# Designing a minibinder against an Aha1-like domain

The target is Activator of Hsp90 ATPase homologue 1/2-like C-terminal domain-containing protein.

Target sequence: MTFDPTGSESQITLTRTIAAPVEDVFAAWTDPALLEQWQADEVETEPFEGGEYRYFMAGDAEDPTDLVVTGRYIEFVENERLVMSWVASVVGDDDGNAEDGEGQIFVLEIDFREVAGGGTSITIVERGLAHADAESRIFSIEAWSQAIEHLAELME

Starting binder: SLSPEEILEKIKEYMKELEEYAKDDELSTVSDVNAVTDTYAKLMAFIKMALKLDELKEEAEEYAEEAKKILLEIISITLKNQPSEYLKYYARR

Backbone model:
Amino acid sequence: MTFDPTGSESQITLTRTIAAPVEDVFAAWTDPALLEQWQADEVETEPFEGGEYRYFMAGDAEDPTDLVVTGRYIEFVENERLVMSWVASVVGDDDGNAEDGEGQIFVLEIDFREVAGGGTSITIVERGLAHADAESRIFSIEAWSQAIEHLAELME
Amino acid sequence: SLSPEEILEKIKEYMKELEEYAKDDELSTVSDVNAVTDTYAKLMAFIKMALKLDELKEEAEEYAEEAKKILLEIISITLKNQPSEYLKYYARR
């Protein structure tokens, strides 16, 4: 039984081919040192099924808000697939931690496939109620596109 | 060391906990997601133990499929309960 948690098309999908071996592209999604080069400023991971992860994303002049992303690897199939819970929270003023009960929850599915010529095709599906809102969906697509461009630059 | 019966008992215990979360249609918070995924991680640890035992392997595979299904149902409940007013703060990736 396939279950749609948002009732319709509350998701975004991106596909990108990266000119790098699948092992290298997969490692870039799970190794903190690599993640810190394209995804977030500070990263901690337990890179196995059920393991926890945490990203810290500092704000900038345009958006000074710091974000924390936390989650778990729900599925972890080396070089093939990741499914992650992805909880994005703003950092509160009290102690620099996200406030309990505030945050946006997504489920992230990433499939990795070897392609002819030695490259890797990745498909990212991000599910969440935020994507029912077209403006939020556009921002998320743009943000993922920018992040994936950085990943490709790192890998190629 | 745990016997096959003790491993299976733990699997059933954590499956019940996960099923109880699935009955709560008010799940909505970061703390809820963390608690649910913590229970799931513990369950999968015992399932992985059972997968190494020939006598439990088929049953462990069935529990793994069911656990994933239930987890996705729980996440679905949580996603439906999320307030929409914070959407653009979370666009960065």
């Amino acid at each position: 039984m396939t279950f749609d948690p948002t009732g319709s098309e509350s998701q975004i999908t991106l596909t990108r081919t990266i000119a790098a071996p699948v092992e290298d592209v997969f490692a870039a999604w799970t190794d903190p040192a690599l993640l810190e080069q394209w995804q977030a400023d500070e990263v901690e991971t337990e890179p196995f099924e059920g393991g926890e992860y945490r990203y810290f994303m500092a704000g900038d002049a345009e958006d000074p808000t710091d974000l924390v992303v936390t989650g778990r690897y729900i599925e972890f199939v080396e070089n093939e697939r990741l499914v992650m819970s992805w909880v994005a929270s703003v950092v509160g003023d009290d102690d620099g931690n996200a406030e309990d009960g505030e945050g946006q929850i997504f489920v992230l599915e990433i499939d990795f496939r070897e392609v002819a010529g030695g490259g890797t095709s990745i498909t990212i599906v991000e599910r969440g109620l935020a994507h029912a809102d077209a403006e939020s969906r556009i921002f998320s697509i743009e943000a993922w596109s920018q992040a994936i461009e950085h990943l490709a630059e790192l890998m190629e | 060391s745990l016997s096959p019966e003790e491993i299976l008992e733990k699997i059933k215990e954590y499956m019940k906990e996960l099923e109880e979360y699935a009955k709560d249609d008010e799940l909505s918070t970061v703390s809820d997601v963390n608690a649910v995924t913590d229970t799931y991680a513990k369950l999968m640890a015992f399932i992985k133990m059972a997968l190494k035992l020939d006598e439990l392997k088929e049953e462990a595979e069935e529990y793994a499929e069911e656990a994933k299904k239930i987890l996705l149902e729980i996440i679905s409940i949580t996603l439906k309960n999320q307030p929409s007013e914070y959407l653009k703060y979370y666009a960065r990736r």

All structures and binding changes here are computational predictions, unconfirmed by measurement.

## Round 1

Would Y89V make the binder hold the target any differently from the starting design, the first incumbent?

Result: No, predicted binding is essentially unchanged, and the incumbent stays. Binder loop residue Tyr89 only grazes target Leu67 and Val90, and valine similarly grazes Val90 and Gln104. The aromatic ring seems to contribute little.

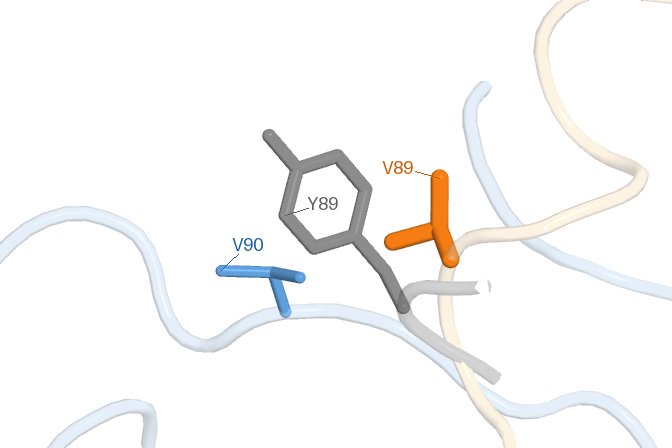
Y89V near target Val90, with the old side chain gray, the new one orange and target residues blue. The close-ups each come from a single predicted structure, whose polar contacts are dashed; the discussion ignores those that don't recur across predictions.

## Round 2

Does K68I raise, lower or preserve binding?

Result: It lowers predicted binding and is dropped. In binder helix 3, Lys68 lies against target Glu75 and forms a salt bridge with it. Isoleucine cannot pair with that charge, a plausible cause, though the variant cannot be reliably placed on the target.

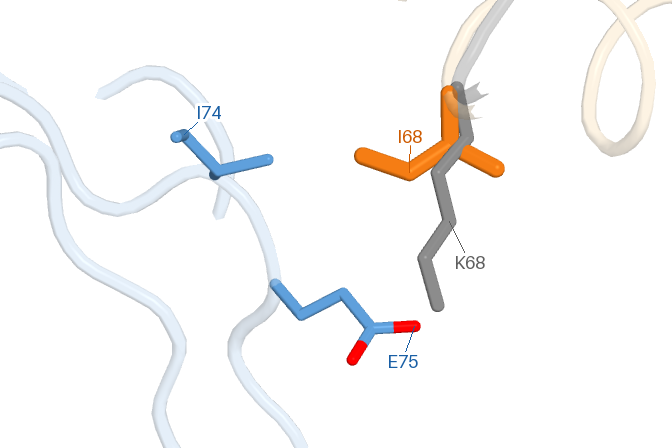
K68I overlaid on the earlier pose, with target Ile74 and Glu75.

## Round 3

Does A41D damage binding to the target?

Result: It doesn't; predicted binding is stable, and the incumbent remains. Ala41, in binder helix 2, skims target Gly50 and Arg72. Aspartate gains a salt bridge to Arg72 but sits near the target's negative Glu52, while binder Thr37 loses some contact with Arg72. These effects may cancel.

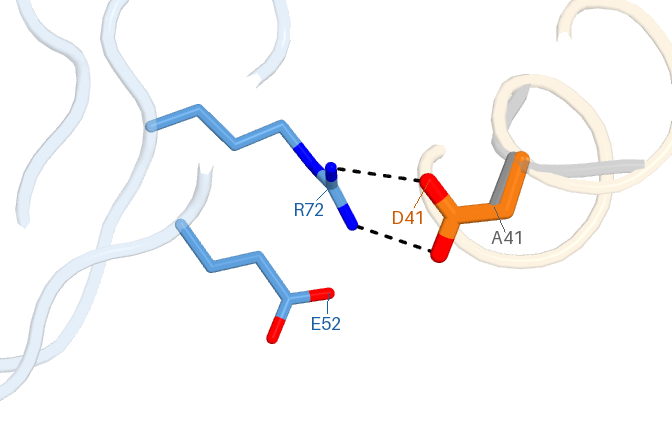
A41D with target Glu52 and Arg72, the old binder overlaid on the new pose.

## Round 4

Were the binder to carry K80Y, how would it fare against the incumbent?

Result: It is predicted to be on par, so lysine stays. Either side chain at this helix 3 position only brushes target Leu129, suggesting that the ring finds little surface to cover.

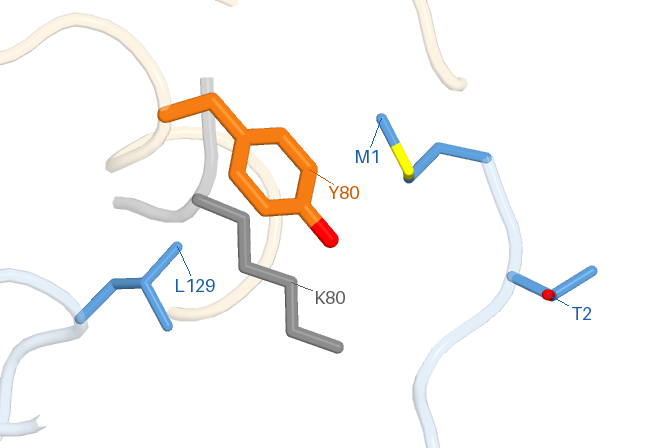
K80Y with target Met1, Thr2 and Leu129, the old binder overlaid on the new pose.

## Round 5

Would M44P change how strongly the binder holds the target?

Result: No, modelled binding is about the same, and methionine stays. Binder Met44, in helix 2, has only glancing contact with target Glu49, as proline does with Glu49 and Gly50. Proline often disrupts helices, and the contacts do not explain why it is tolerated.

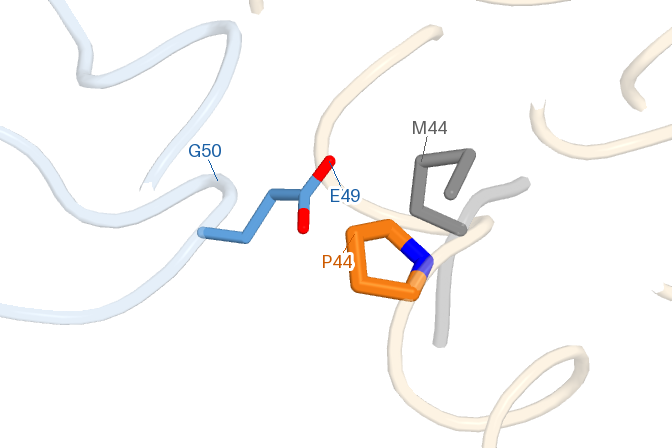
M44P beside target Glu49 and Gly50.

## Round 6

Do T37V, I77Y and K88G together raise, lower or preserve binding?

Result: They raise predicted binding, and all three enter the incumbent. In binder helix 2, Thr37 hydrogen-bonds to target Arg72. Valine gives up that bonding but rests against both Arg72 and Ile74, whose hydrocarbon portions may suit a nonpolar neighbour. Binder position 77, in helix 3, has no lasting contact either way, and K88G removes a loop contact with target Phe139.

The binder also shifts, its Lys48 gaining a salt bridge to target Glu49 and its Tyr86 meeting target Gly103 and Gln104. No single mutation can be credited.

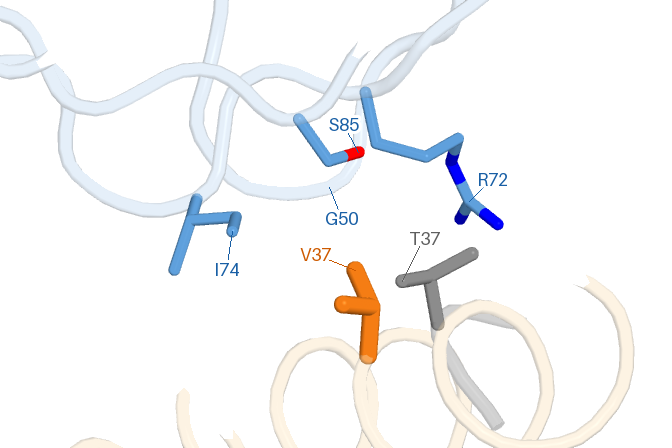
T37V among target Gly50, Arg72, Ile74 and Ser85.

## Round 7

Does combining V33S, Q82D and L87M damage binding?

Result: It does; predicted binding suffers, and none is kept. Binder Val33, in helix 2, touches target Ile105. In the binder's terminal loop, Gln82 lies against target Gln104 and Ile105 and hydrogen-bonds to the latter's backbone, while Leu87 meets target Leu129. Serine is less hydrophobic than valine, and aspartate lacks glutamine's reach and donor group. Either could matter, but the variant's placement is too uncertain to show its contacts.

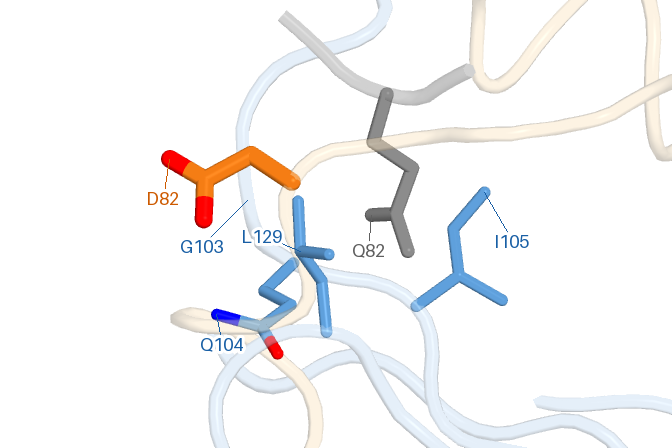
Q82D overlaid on the earlier pose, with target Gly103, Gln104, Ile105 and Leu129.

## Round 8

Were the binder to carry V33F, how would it compare with the incumbent?

Result: It is predicted to bind better and becomes the incumbent. Where binder Val33 reaches only target Ile105, phenylalanine spans Ser85, Val87 and Ile105. The larger ring probably covers this mostly nonpolar strand surface more fully. The pose adjusts, with binder Val37 trading target Ile74 for Ser85.

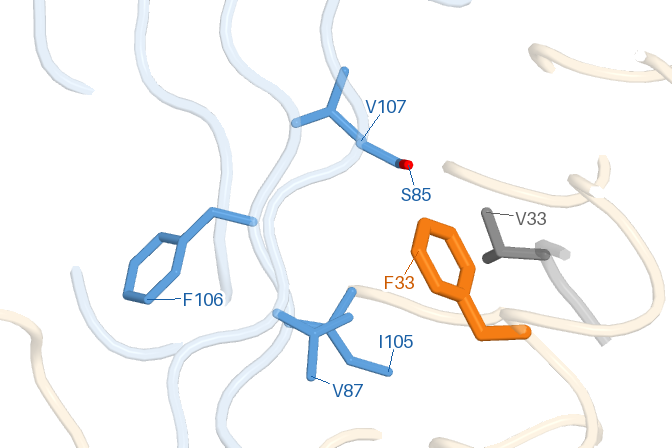
V33F with target Ser85, Val87, Ile105, Phe106 and Val107.

## Round 9

Would L72E leave the binder gripping the target any differently?

Result: Yes, it is predicted to bind more strongly, and the mutation is kept. Leu72, in binder helix 3, has no persistent partner, whereas glutamate forms a salt bridge with target Arg127. That attraction apparently outweighs repulsion from target Glu109 nearby. A shift in pose may also help, bringing binder Phe33 onto target Val107 and binder Val37 back onto target Ile74.

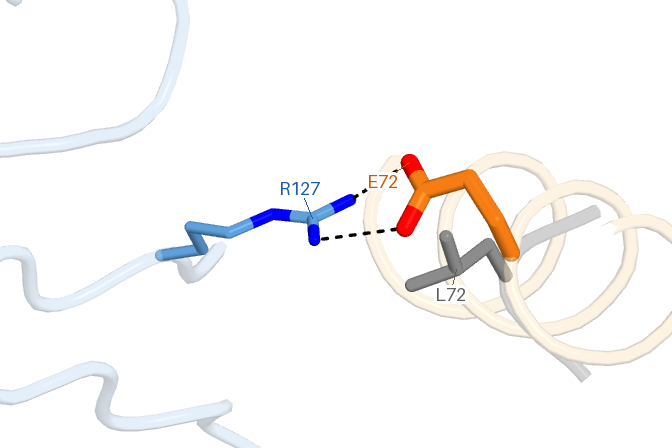
L72E beside target Arg127.

## Round 10

Do K48N, E72N and Q82S together raise, lower or preserve binding?

Result: They lower predicted binding, so the incumbent stands. In binder helix 2, Asn48 offers target Glu49 a hydrogen bond in place of a salt bridge, and binder Asn72 loses the bridge to target Arg127. Binder Ser82 still touches target Ile105 but lacks glutamine's hydrogen bonds to the Gly103 and Ile105 backbone. Any of these losses could contribute.

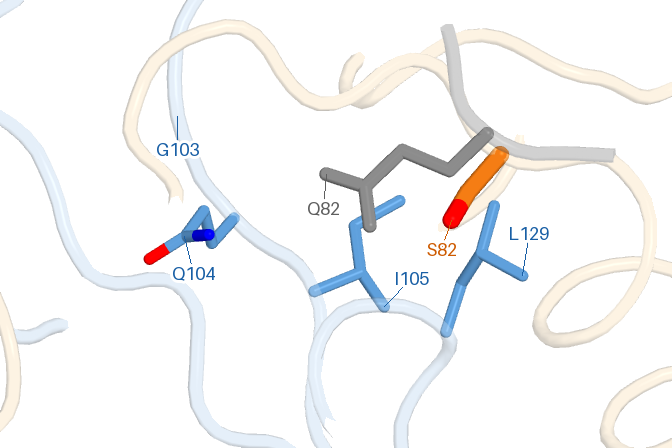
Q82S with target Gly103, Gln104, Ile105 and Leu129.

## Round 11

Do V30L, Q82M and R93W together damage binding?

Result: They do; predicted binding falls sharply, and all are discarded. Leu30, in binder helix 2, keeps valine's contacts with target Val87, Gly103 and Ile105. Binder Met82 stays against target Ile105 but loses the backbone hydrogen bonds. At the binder's tip, Arg93's salt bridge to target Asp41 gives way to a tryptophan that scarcely meets target Ala143, Gln146 and His150. The lost polar contacts seem the likelier cause, though neither loss is isolated.

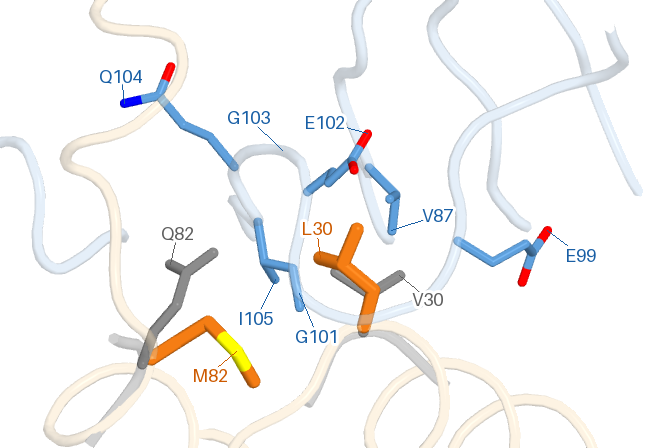
V30L and Q82M with target residues including Val87, Gly103 and Ile105.

## Round 12

Were the binder to carry N34V, how would it fare?

Result: Predicted binding is level with the incumbent, which stays. Asparagine and valine at this helix 2 position both merely graze target Val87, so the added hydrophobicity probably goes unused.

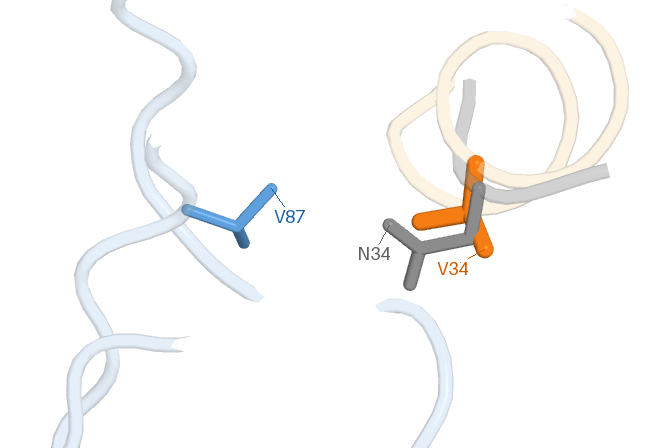
N34V near target Val87.

## Round 13

Would F33R, L71I and R93G together alter binding?

Result: Yes, predicted binding is far weaker, and the incumbent holds. Binder Arg33 retains only target Ile105 from the ring's partners, and binder Val30 loses target Val87 and Ile105 as the pose moves. A charged side chain probably suits this patch poorly. However, R93G also removes the salt bridge to target Asp41, so the blame cannot be apportioned. Binder position 71, in helix 3, only brushes target Ile74 either way.

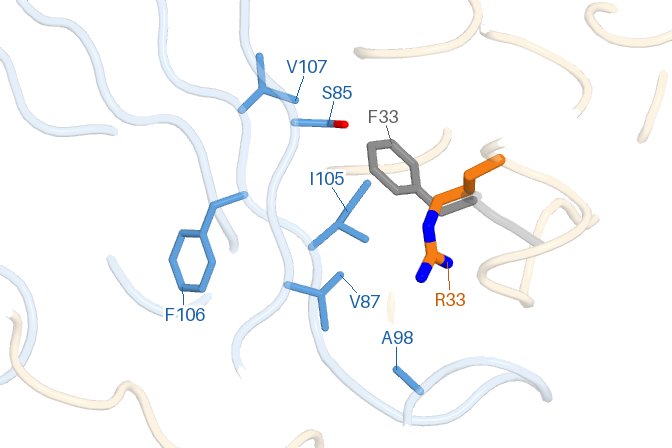
F33R with target residues including Ser85, Val87, Ile105 and Val107.

## Round 14

Does Y89A raise, lower or preserve binding?

Result: It preserves predicted binding and is not adopted. Binder Tyr89 now just skims target Phe139, and alanine makes no lasting contact. As with Y89V, the ring appears dispensable.

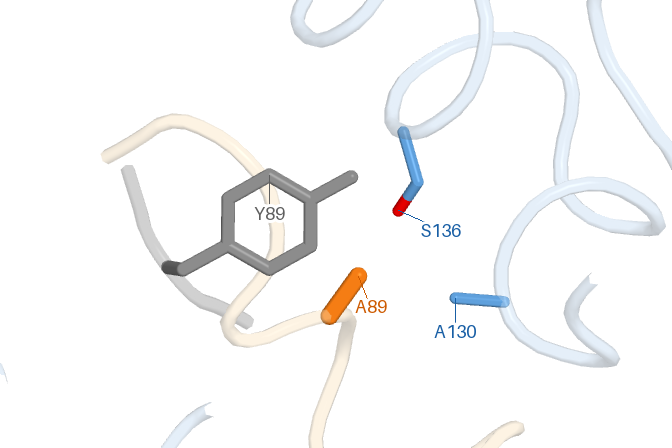
Y89A with target Ala130 and Ser136, the old binder overlaid on the new pose.

## Round 15

Does Y86T damage binding to the target?

Result: It doesn't; computed binding holds steady, and the incumbent is retained. Binder loop residue Tyr86 rests on target Glu102 and makes a backbone hydrogen bond to target Gln104, which threonine hardly touches. Binder Leu87 loses its backbone bond to Gln104 too, suggesting that these loop contacts add little.

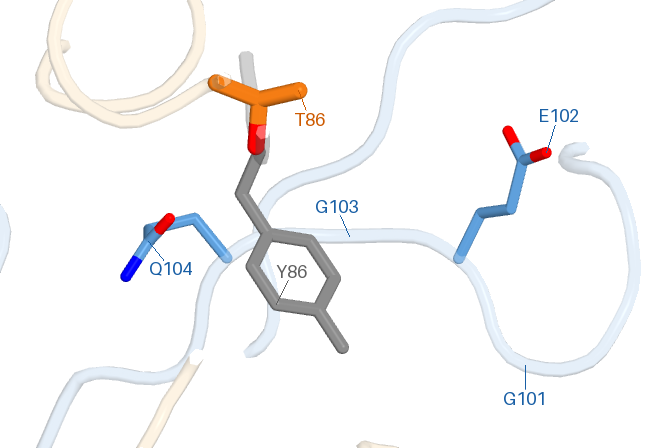
Y86T beside target Gly101, Glu102, Gly103 and Gln104.

## What the target wants

The best design is the incumbent from round 9, carrying V33F, T37V, L72E, I77Y and K88G. It is predicted to bind far better than the start.

Final binder: SLSPEEILEKIKEYMKELEEYAKDDELSTVSDFNAVVDTYAKLMAFIKMALKLDELKEEAEEYAEEAKKILEEIISYTLKNQPSEYLGYYARR

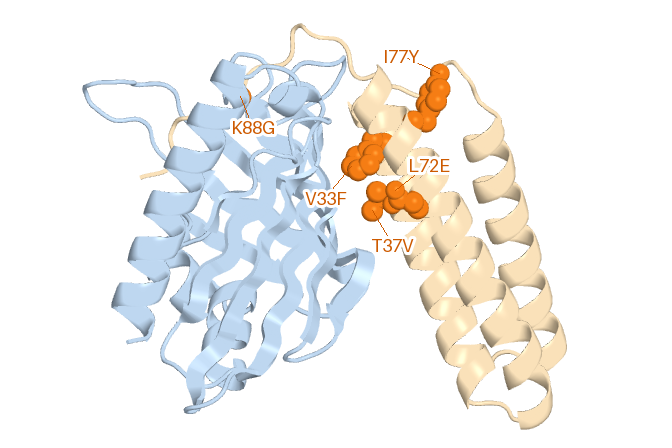
The final complex, with the target pale blue, the binder pale orange and side chains that differ from the start as orange spheres.

The predictions favor a hydrophobic centre over target Val87, Ile105 and Val107, supplied by binder Val30, Phe33, Ile75 and Leu79. The aromatic ring at position 33 helps on its own. Nearby, nonpolar binder Val37 fits against target Arg72, Ile74 and Ser85, although it is never tested alone.

Around that centre they favor complementary charges: binder Glu72 with target Arg127, binder Lys48 with target Glu49, binder Asp38 with target Arg72, and binder Arg93 with target Asp41. Of these, only Glu72 is supported by a single mutation. Binder position 82 appears to need glutamine's ability to hydrogen-bond to the target backbone, since every variant replacing it fares worse, albeit alongside other mutations.

The predictions argue against isoleucine at binder position 68, at least in the starting design. Less directly, they disfavor serine or arginine at 33 and the loss of Arg93, which both of the steepest declines share. The substitutions tried at binder positions 34, 41, 44, 80, 86 and 89 make little predicted difference.